Tuning a helical minibinder against an AsnC/Lrp ligand binding domain

The binder covers a patch where a helix, neighboring strands and loops offer hydrophobic side chains, a few charges and exposed backbone. The target is a Bacillales transcription regulator containing an AsnC/Lrp ligand binding domain.

Target sequence: MYNLQAMDESGTIEGYTVKINRAKAGYKLLAFVLVVIDRTEQIPAFRAFVSDCAEVLECHHLAGEYDYLLKVLVEDTGELEKFLSHTLKSVPGVIRSNTMISLSSLKEKWNR

Starting binder, 66 residues: SPERQNRIDTSMNIIRILMTQLAQLRAERAADSSDEEDEEEYEEMEEALLSYLEEAMDNLREVLAQ

In silico complex, binder last:
Amino acid sequence: MYNLQAMDESGTIEGYTVKINRAKAGYKLLAFVLVVIDRTEQIPAFRAFVSDCAEVLECHHLAGEYDYLLKVLVEDTGELEKFLSHTLKSVPGVIRSNTMISLSSLKEKWNR
Amino acid sequence: SPERQNRIDTSMNIIRILMTQLAQLRAERAADSSDEEDEEEYEEMEEALLSYLEEAMDNLREVLAQ
Repeated sequence: MYNLQAMDESGTIEGYTVKINRAKAGYKLLAFVLVVIDRTEQIPAFRAFVSDCAEVLECHHLAGEYDYLLKVLVEDTGELEKFLSHTLKSVPGVIRSNTMISLSSLKEKWNR
Repeated sequence: SPERQNRIDTSMNIIRILMTQLAQLRAERAADSSDEEDEEEYEEMEEALLSYLEEAMDNLREVLAQ
């Protein structure tokens, strides 16, 4: 039988977090951006960008037409435009992107 | 400038995405008009889209004024 201290010490628990109200914290727009990378040797630069970019909450490697799915959180549509036109556009190898804007989040679940 | 044009194009694409989503939402809302609880959800989504459209139009005006 494990307790929380034992699970933390064994590495079963990898961390702790809190859920925040995104609108009250000033982040009013959630978007999902699909990305195609031109060449395999550009993937390390893309991963470094994702690791360092505060606007990107998640990055998932996909099978299919697109290579990656980014979950992006910004303050508004003006900040989304700057993210797409400058931040993402400046990443070497990003040759195509497709953006979907989230209208609401009906269910978000971690640790399952 | 190429940078300014890129911002114009990106701004226009965001507006297009939002207008497409709004048209789809309104079509879904019209097709599913029988449930009062669904109506509240549709109203909230439409309000969010209209707010995003206002913001996107403001940003485009700002880019054009550069």

The binder's first helix runs across target Glu81, Leu84 and Ser85 toward the strand carrying Thr99 and Ile101. Its second helix reaches from target Leu103 past Leu29 to Thr77 and Gly78. Every structure and binding outcome here comes from computational prediction, with nothing measured.

1. Glu55Gln. By the model's reckoning, this design binds as well as the starting one. On helix 2, Glu55 only grazes target Asp76 and Thr77, while glutamine hydrogen bonds to the Thr77 backbone. The new bond brings no clear advantage, so Glu55 stays.

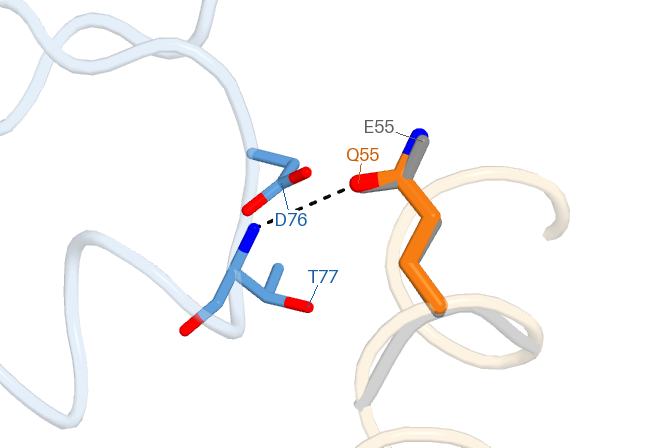
Glu55Gln beside target Asp76 and Thr77, with the old side chain gray, the new one orange and target residues blue. Throughout, dashed lines are the polar contacts of just the one model drawn; the discussion ignores those that don't recur across predictions.

2. Thr10Arg. The predicted strength of binding shrinks sharply. Thr10, on helix 1, nestles against target Glu81, Leu84 and Ser85, and with arginine the binder cannot be placed reliably. The site probably lacks room for such a long, charged side chain. Thr10 stays.

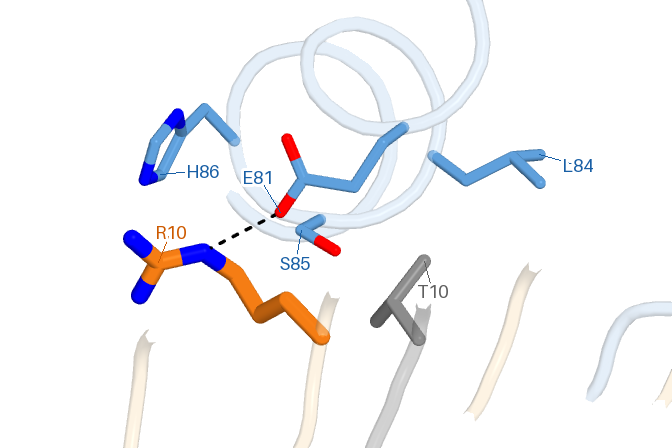
Thr10Arg with target Glu81, Leu84, Ser85 and His86.

3. Asn59His. Predicted affinity shows no real departure from the running best. Asn59, on helix 2, rests on target Gly78 and hydrogen bonds to Glu81. Histidine does both and also leans on Glu81, apparently filling the same polar role. Asn59 is retained.

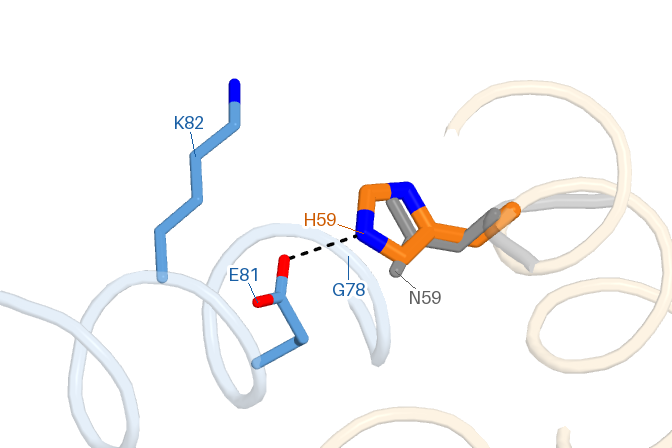
Asn59His with target Gly78, Glu81 and Lys82.

4. Ala48Arg. With this mutation, the binder is predicted to rank above the running best. Alanine at this helix 2 position makes no lasting target contact. Arginine reaches the target loop, lying against Leu103 and hydrogen bonding to its backbone, which suggests that both its aliphatic stem and its polar tip are useful. Arg48 is carried forward.

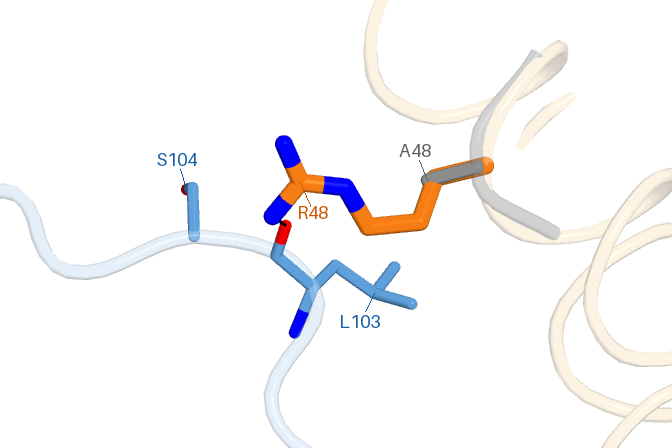
Ala48Arg with target Leu103 and Ser104.

5. Arg7Ala. When this is modeled, the complex is strongly destabilized. Arg7, on helix 1, lies along target Glu81 and forms a salt bridge with it, while alanine merely brushes Glu81 and Ser85. Binder Asn59 also loses its hydrogen bond to Glu81. These losses seem to outweigh any relief from removing a positive charge near target Lys82, and Arg7 stays.

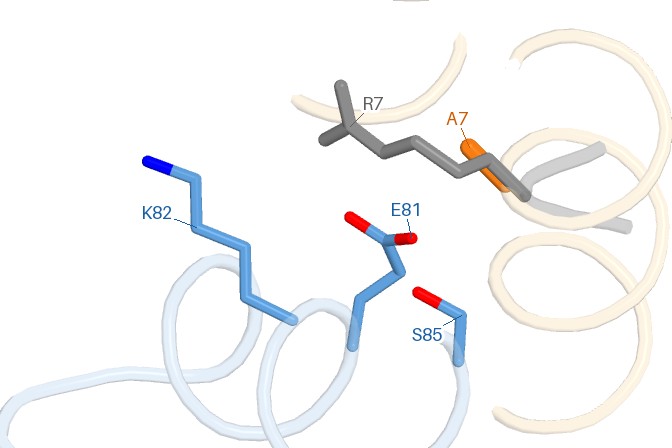
Arg7Ala with target Glu81, Lys82 and Ser85.

6. Ile17Leu. The model rates this design about as good a binder as the running best. The helix 1 side chain shifts its contact along the target strand from Thr99 to Ile101, apparently an even trade. Ile17 is kept.

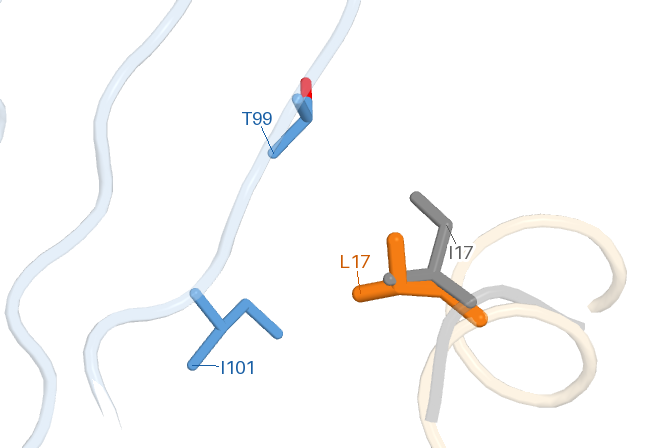
Ile17Leu with target Thr99 and Ile101.

7. Asn59Asp. Computed binding strength shrinks. Aspartate hydrogen bonds to target Thr77 and the Gly78 backbone, and binder Glu55 settles against Thr77, but the bond to target Glu81 is gone. A likely reason is that asparagine can donate a hydrogen bond to that carboxylate, whereas aspartate repels it. Asn59 stays.

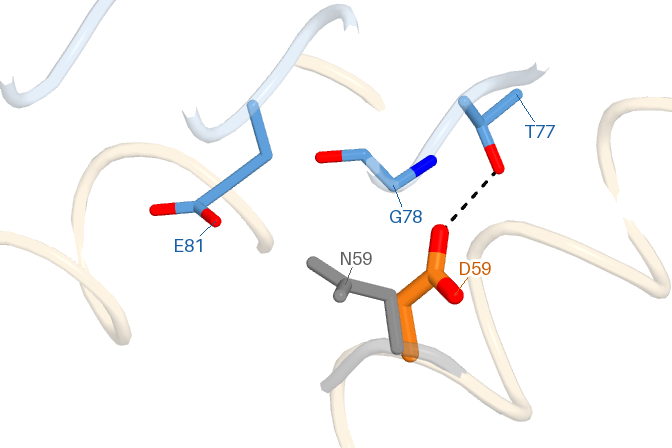
Asn59Asp with target Thr77, Gly78 and Glu81.

8. Leu18Thr. Predicted affinity declines steeply from the running best. Leu18, on helix 1, presses against target Ile101, which the shorter, more polar threonine hardly reaches. Binder Tyr52 also loses its hydrogen bond to the target Lys28 backbone, so this hydrophobic contact may help seat both helices. Leu18 stays.

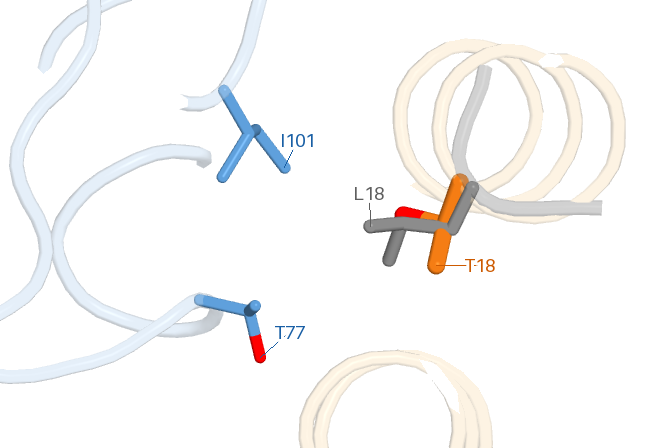
Leu18Thr with target Thr77 and Ile101.

9. Glu3Phe. The binder is expected to rank below the running best. Near the start of helix 1, Glu3 has only a glancing contact with target His86, and phenylalanine finds no steady partner. The contacts do not explain the drop. Glu3 is retained.

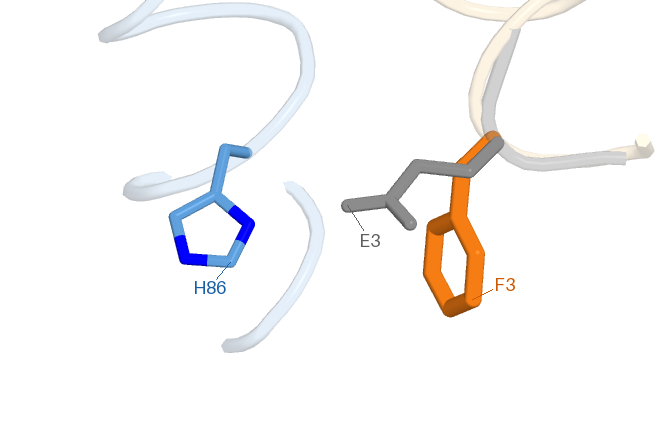
Glu3Phe with target His86.

10. Arg7Ser. The modeled complex is destabilized. Serine hydrogen bonds to target Glu81 and His86 but gives up arginine's salt bridge and packing against Glu81. Those bonds may be why it costs less than alanine does. Arg7 stays.

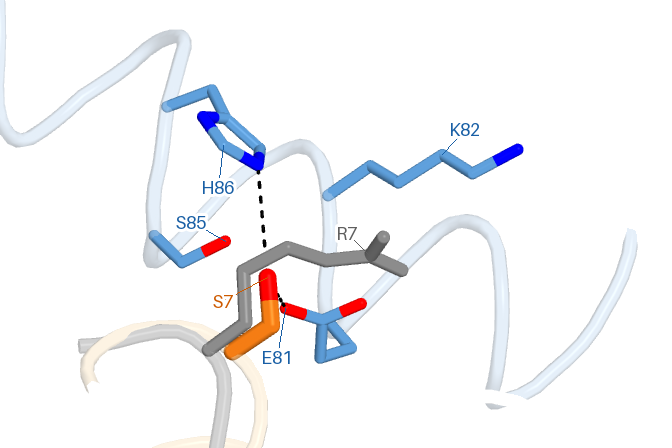
Arg7Ser with target Glu81, Lys82, Ser85 and His86.

11. Met19Gln. By the model's reckoning, binding matches the running best. Neither side chain makes steady target contact from this helix 1 position, which probably explains the indifference to polarity. Met19 is kept.

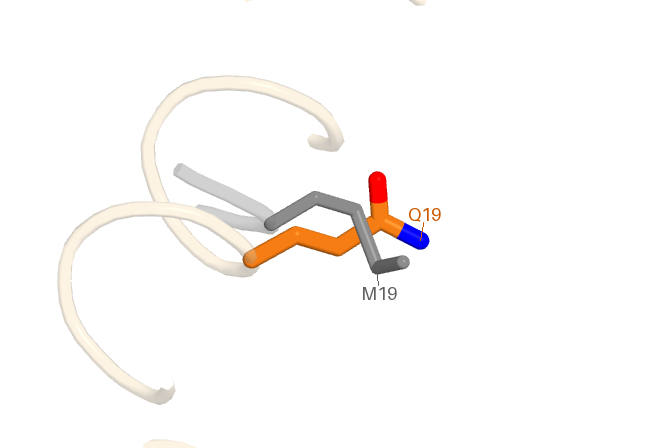
Met19Gln, with no target residue close enough to draw.

12. Arg48Glu. The predicted strength of binding falls. Glutamate only skims target Lys28 and Leu103, losing arginine's packing and backbone hydrogen bond at Leu103. Together with the alanine result, this points to a need for reach and a hydrogen bond donor. Arg48 stays.

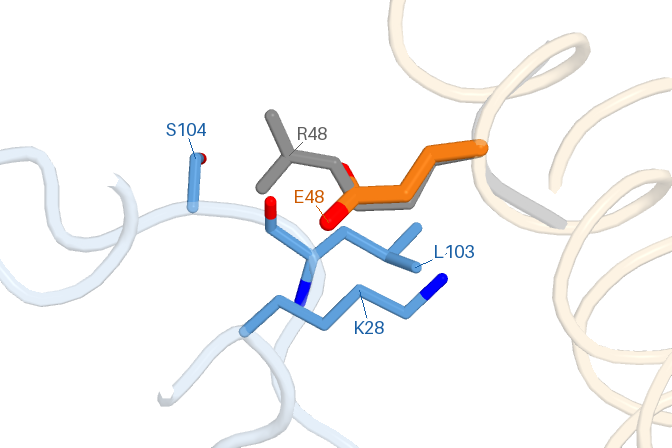
Arg48Glu with target Lys28, Leu103 and Ser104.

13. Ser51Val. Predicted affinity improves over the running best. Ser51, on helix 2, has no stable target contact, whereas valine sits against Tyr27 in a target loop. Other binder residues gain contacts too: Met45 with target Ser104, Arg48 with Tyr27, and Tyr52 with Lys28. A small hydrophobic group against the aromatic ring plausibly settles the whole helix. Val51 is carried forward with Arg48.

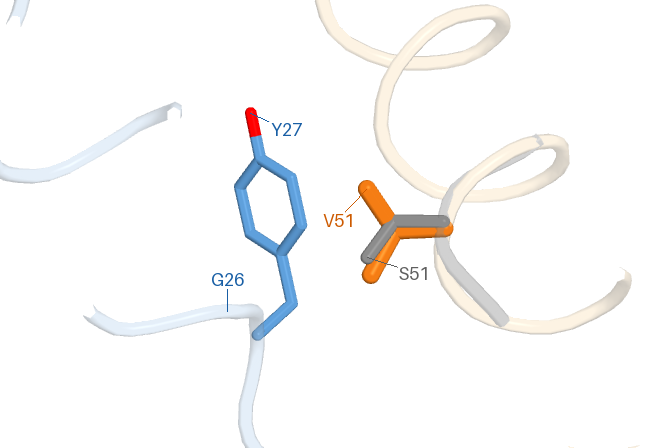
Ser51Val with target Gly26 and Tyr27, the old binder laid onto the new pose.

14. Asn59Pro. The binder is predicted to rank far below the running best. Proline still touches target Gly78 but cannot hydrogen bond to Glu81. Although binder Ile14 gains contact with target Thr77, Arg7 stops packing against Glu81 and Gln21 loses its bond to the target Ile101 backbone. Proline may distort helix 2 and shift the fit. Asn59 stays.

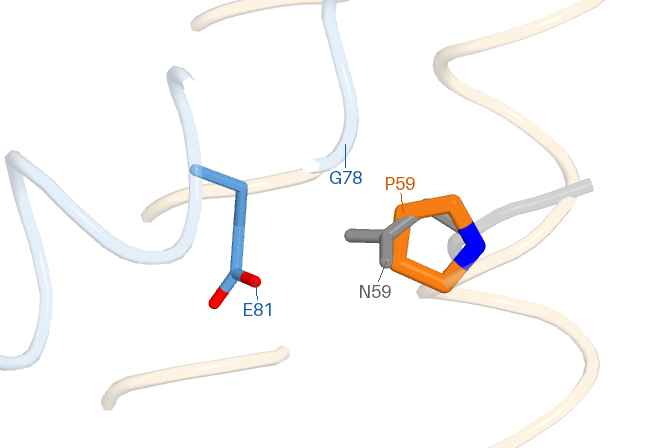
Asn59Pro with target Gly78 and Glu81, the old binder laid onto the new pose.

15. Ser11Pro. When this is modeled, the complex is greatly destabilized. Ser11 scarcely meets target Glu81, yet the proline design has no trustworthy placement on the target. Proline lacks the backbone NH a helix needs, so it probably disrupts helix 1 right beside binder Thr10. Ser11 stays.

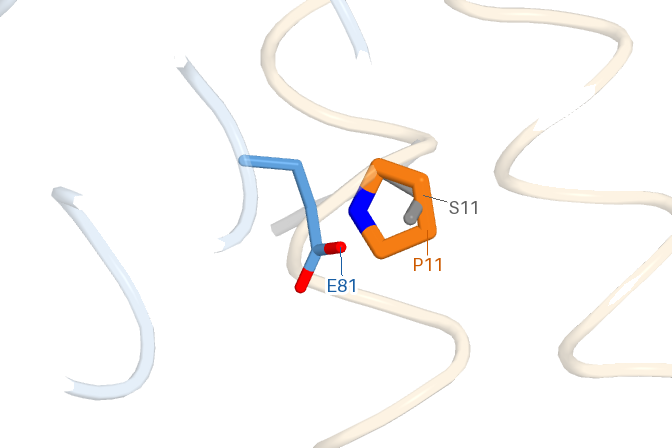
Ser11Pro with target Glu81, the variant laid onto the earlier design's pose.

16. Asn59Tyr. The model rates this a much weaker binder than the running best. Like histidine, tyrosine contacts target Gly78 and Glu81 and hydrogen bonds to Glu81. However, binder Tyr52 and Glu55 lose hydrogen bonds they make to target Thr77 in the running best, even as Ala56 gains packing there. The larger ring may nudge helix 2 out of position. Asn59 is retained.

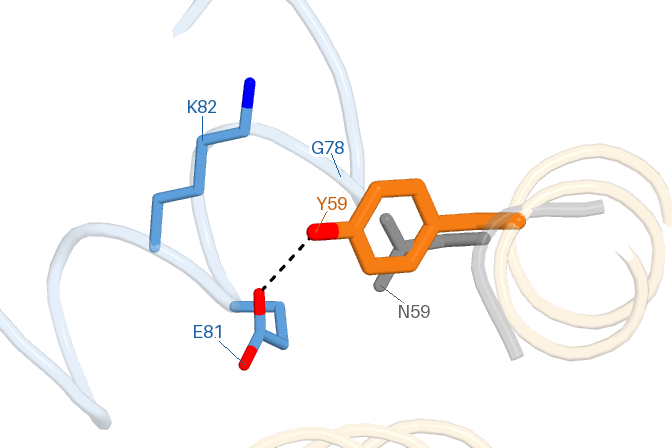
Asn59Tyr with target Gly78, Glu81 and Lys82.

17. Glu47Phe. Computed binding strength persists at about the same level. Glu47, on helix 2, just grazes target Tyr27, while phenylalanine lies against both Ile20 and Tyr27. Target Arg22 also gains packing from binder Glu55 and a salt bridge from Asp58. Why the added contacts bring no gain is unclear, and Glu47 stays.

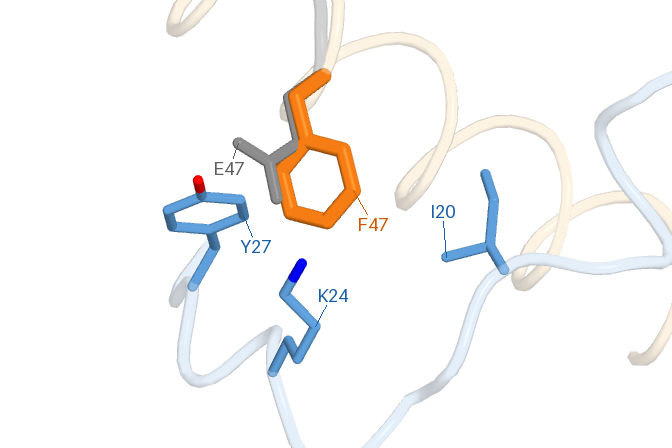
Glu47Phe with target Ile20, Lys24 and Tyr27, the old binder laid onto the new pose.

18. Gln21Leu. Predicted affinity stays level with the running best. On helix 1, leucine trades glutamine's hydrogen bond to the target Ile101 backbone for contact with Leu103. Binder Met45 leaves target Leu103 and Ser104, and binder Arg48 loses its bond to the Leu103 backbone. The new hydrophobic contact may roughly offset those losses. Gln21 is kept.

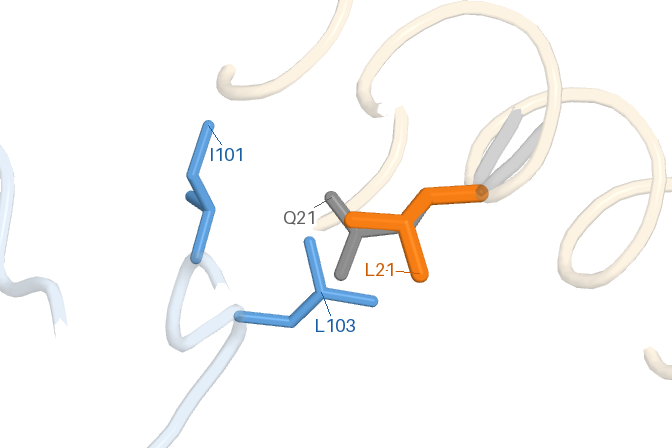
Gln21Leu with target Ile101 and Leu103, the old binder laid onto the new pose.

The best design overall is Ala48Arg/Ser51Val, which has a confidently modeled interface and is predicted to bind far better than the start.

Final sequence: SPERQNRIDTSMNIIRILMTQLAQLRAERAADSSDEEDEEEYEEMEERLLVYLEEAMDNLREVLAQ

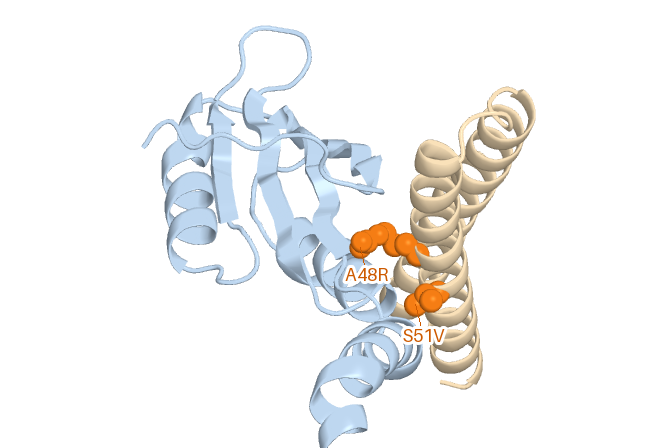
The whole final complex, with the target pale blue, the binder pale orange and the Ala48Arg/Ser51Val side chains as orange spheres.

On binder helix 1, the predictions favor arginine at 7 to pair with target Glu81, a compact residue like threonine at 10, and a hydrophobic side chain at 18 long enough to meet target Ile101. Binder Ile14, and Leu49 and Tyr52 on helix 2, also sit in the modeled interface, though no mutation tests them.

On helix 2, they favor a long hydrogen bond donor at 48 for target Leu103, a small hydrophobic residue at 51 for target Tyr27, and a modestly sized donor at 59, asparagine or histidine, for target Glu81. Binder positions 17, 19, 21, 47 and 55 each tolerate the one substitution tried. The predictions argue against proline within either helix, acidic residues at 48 or 59, very bulky ones at 10 or 59, shortened side chains at 7 or 18, and phenylalanine at 3.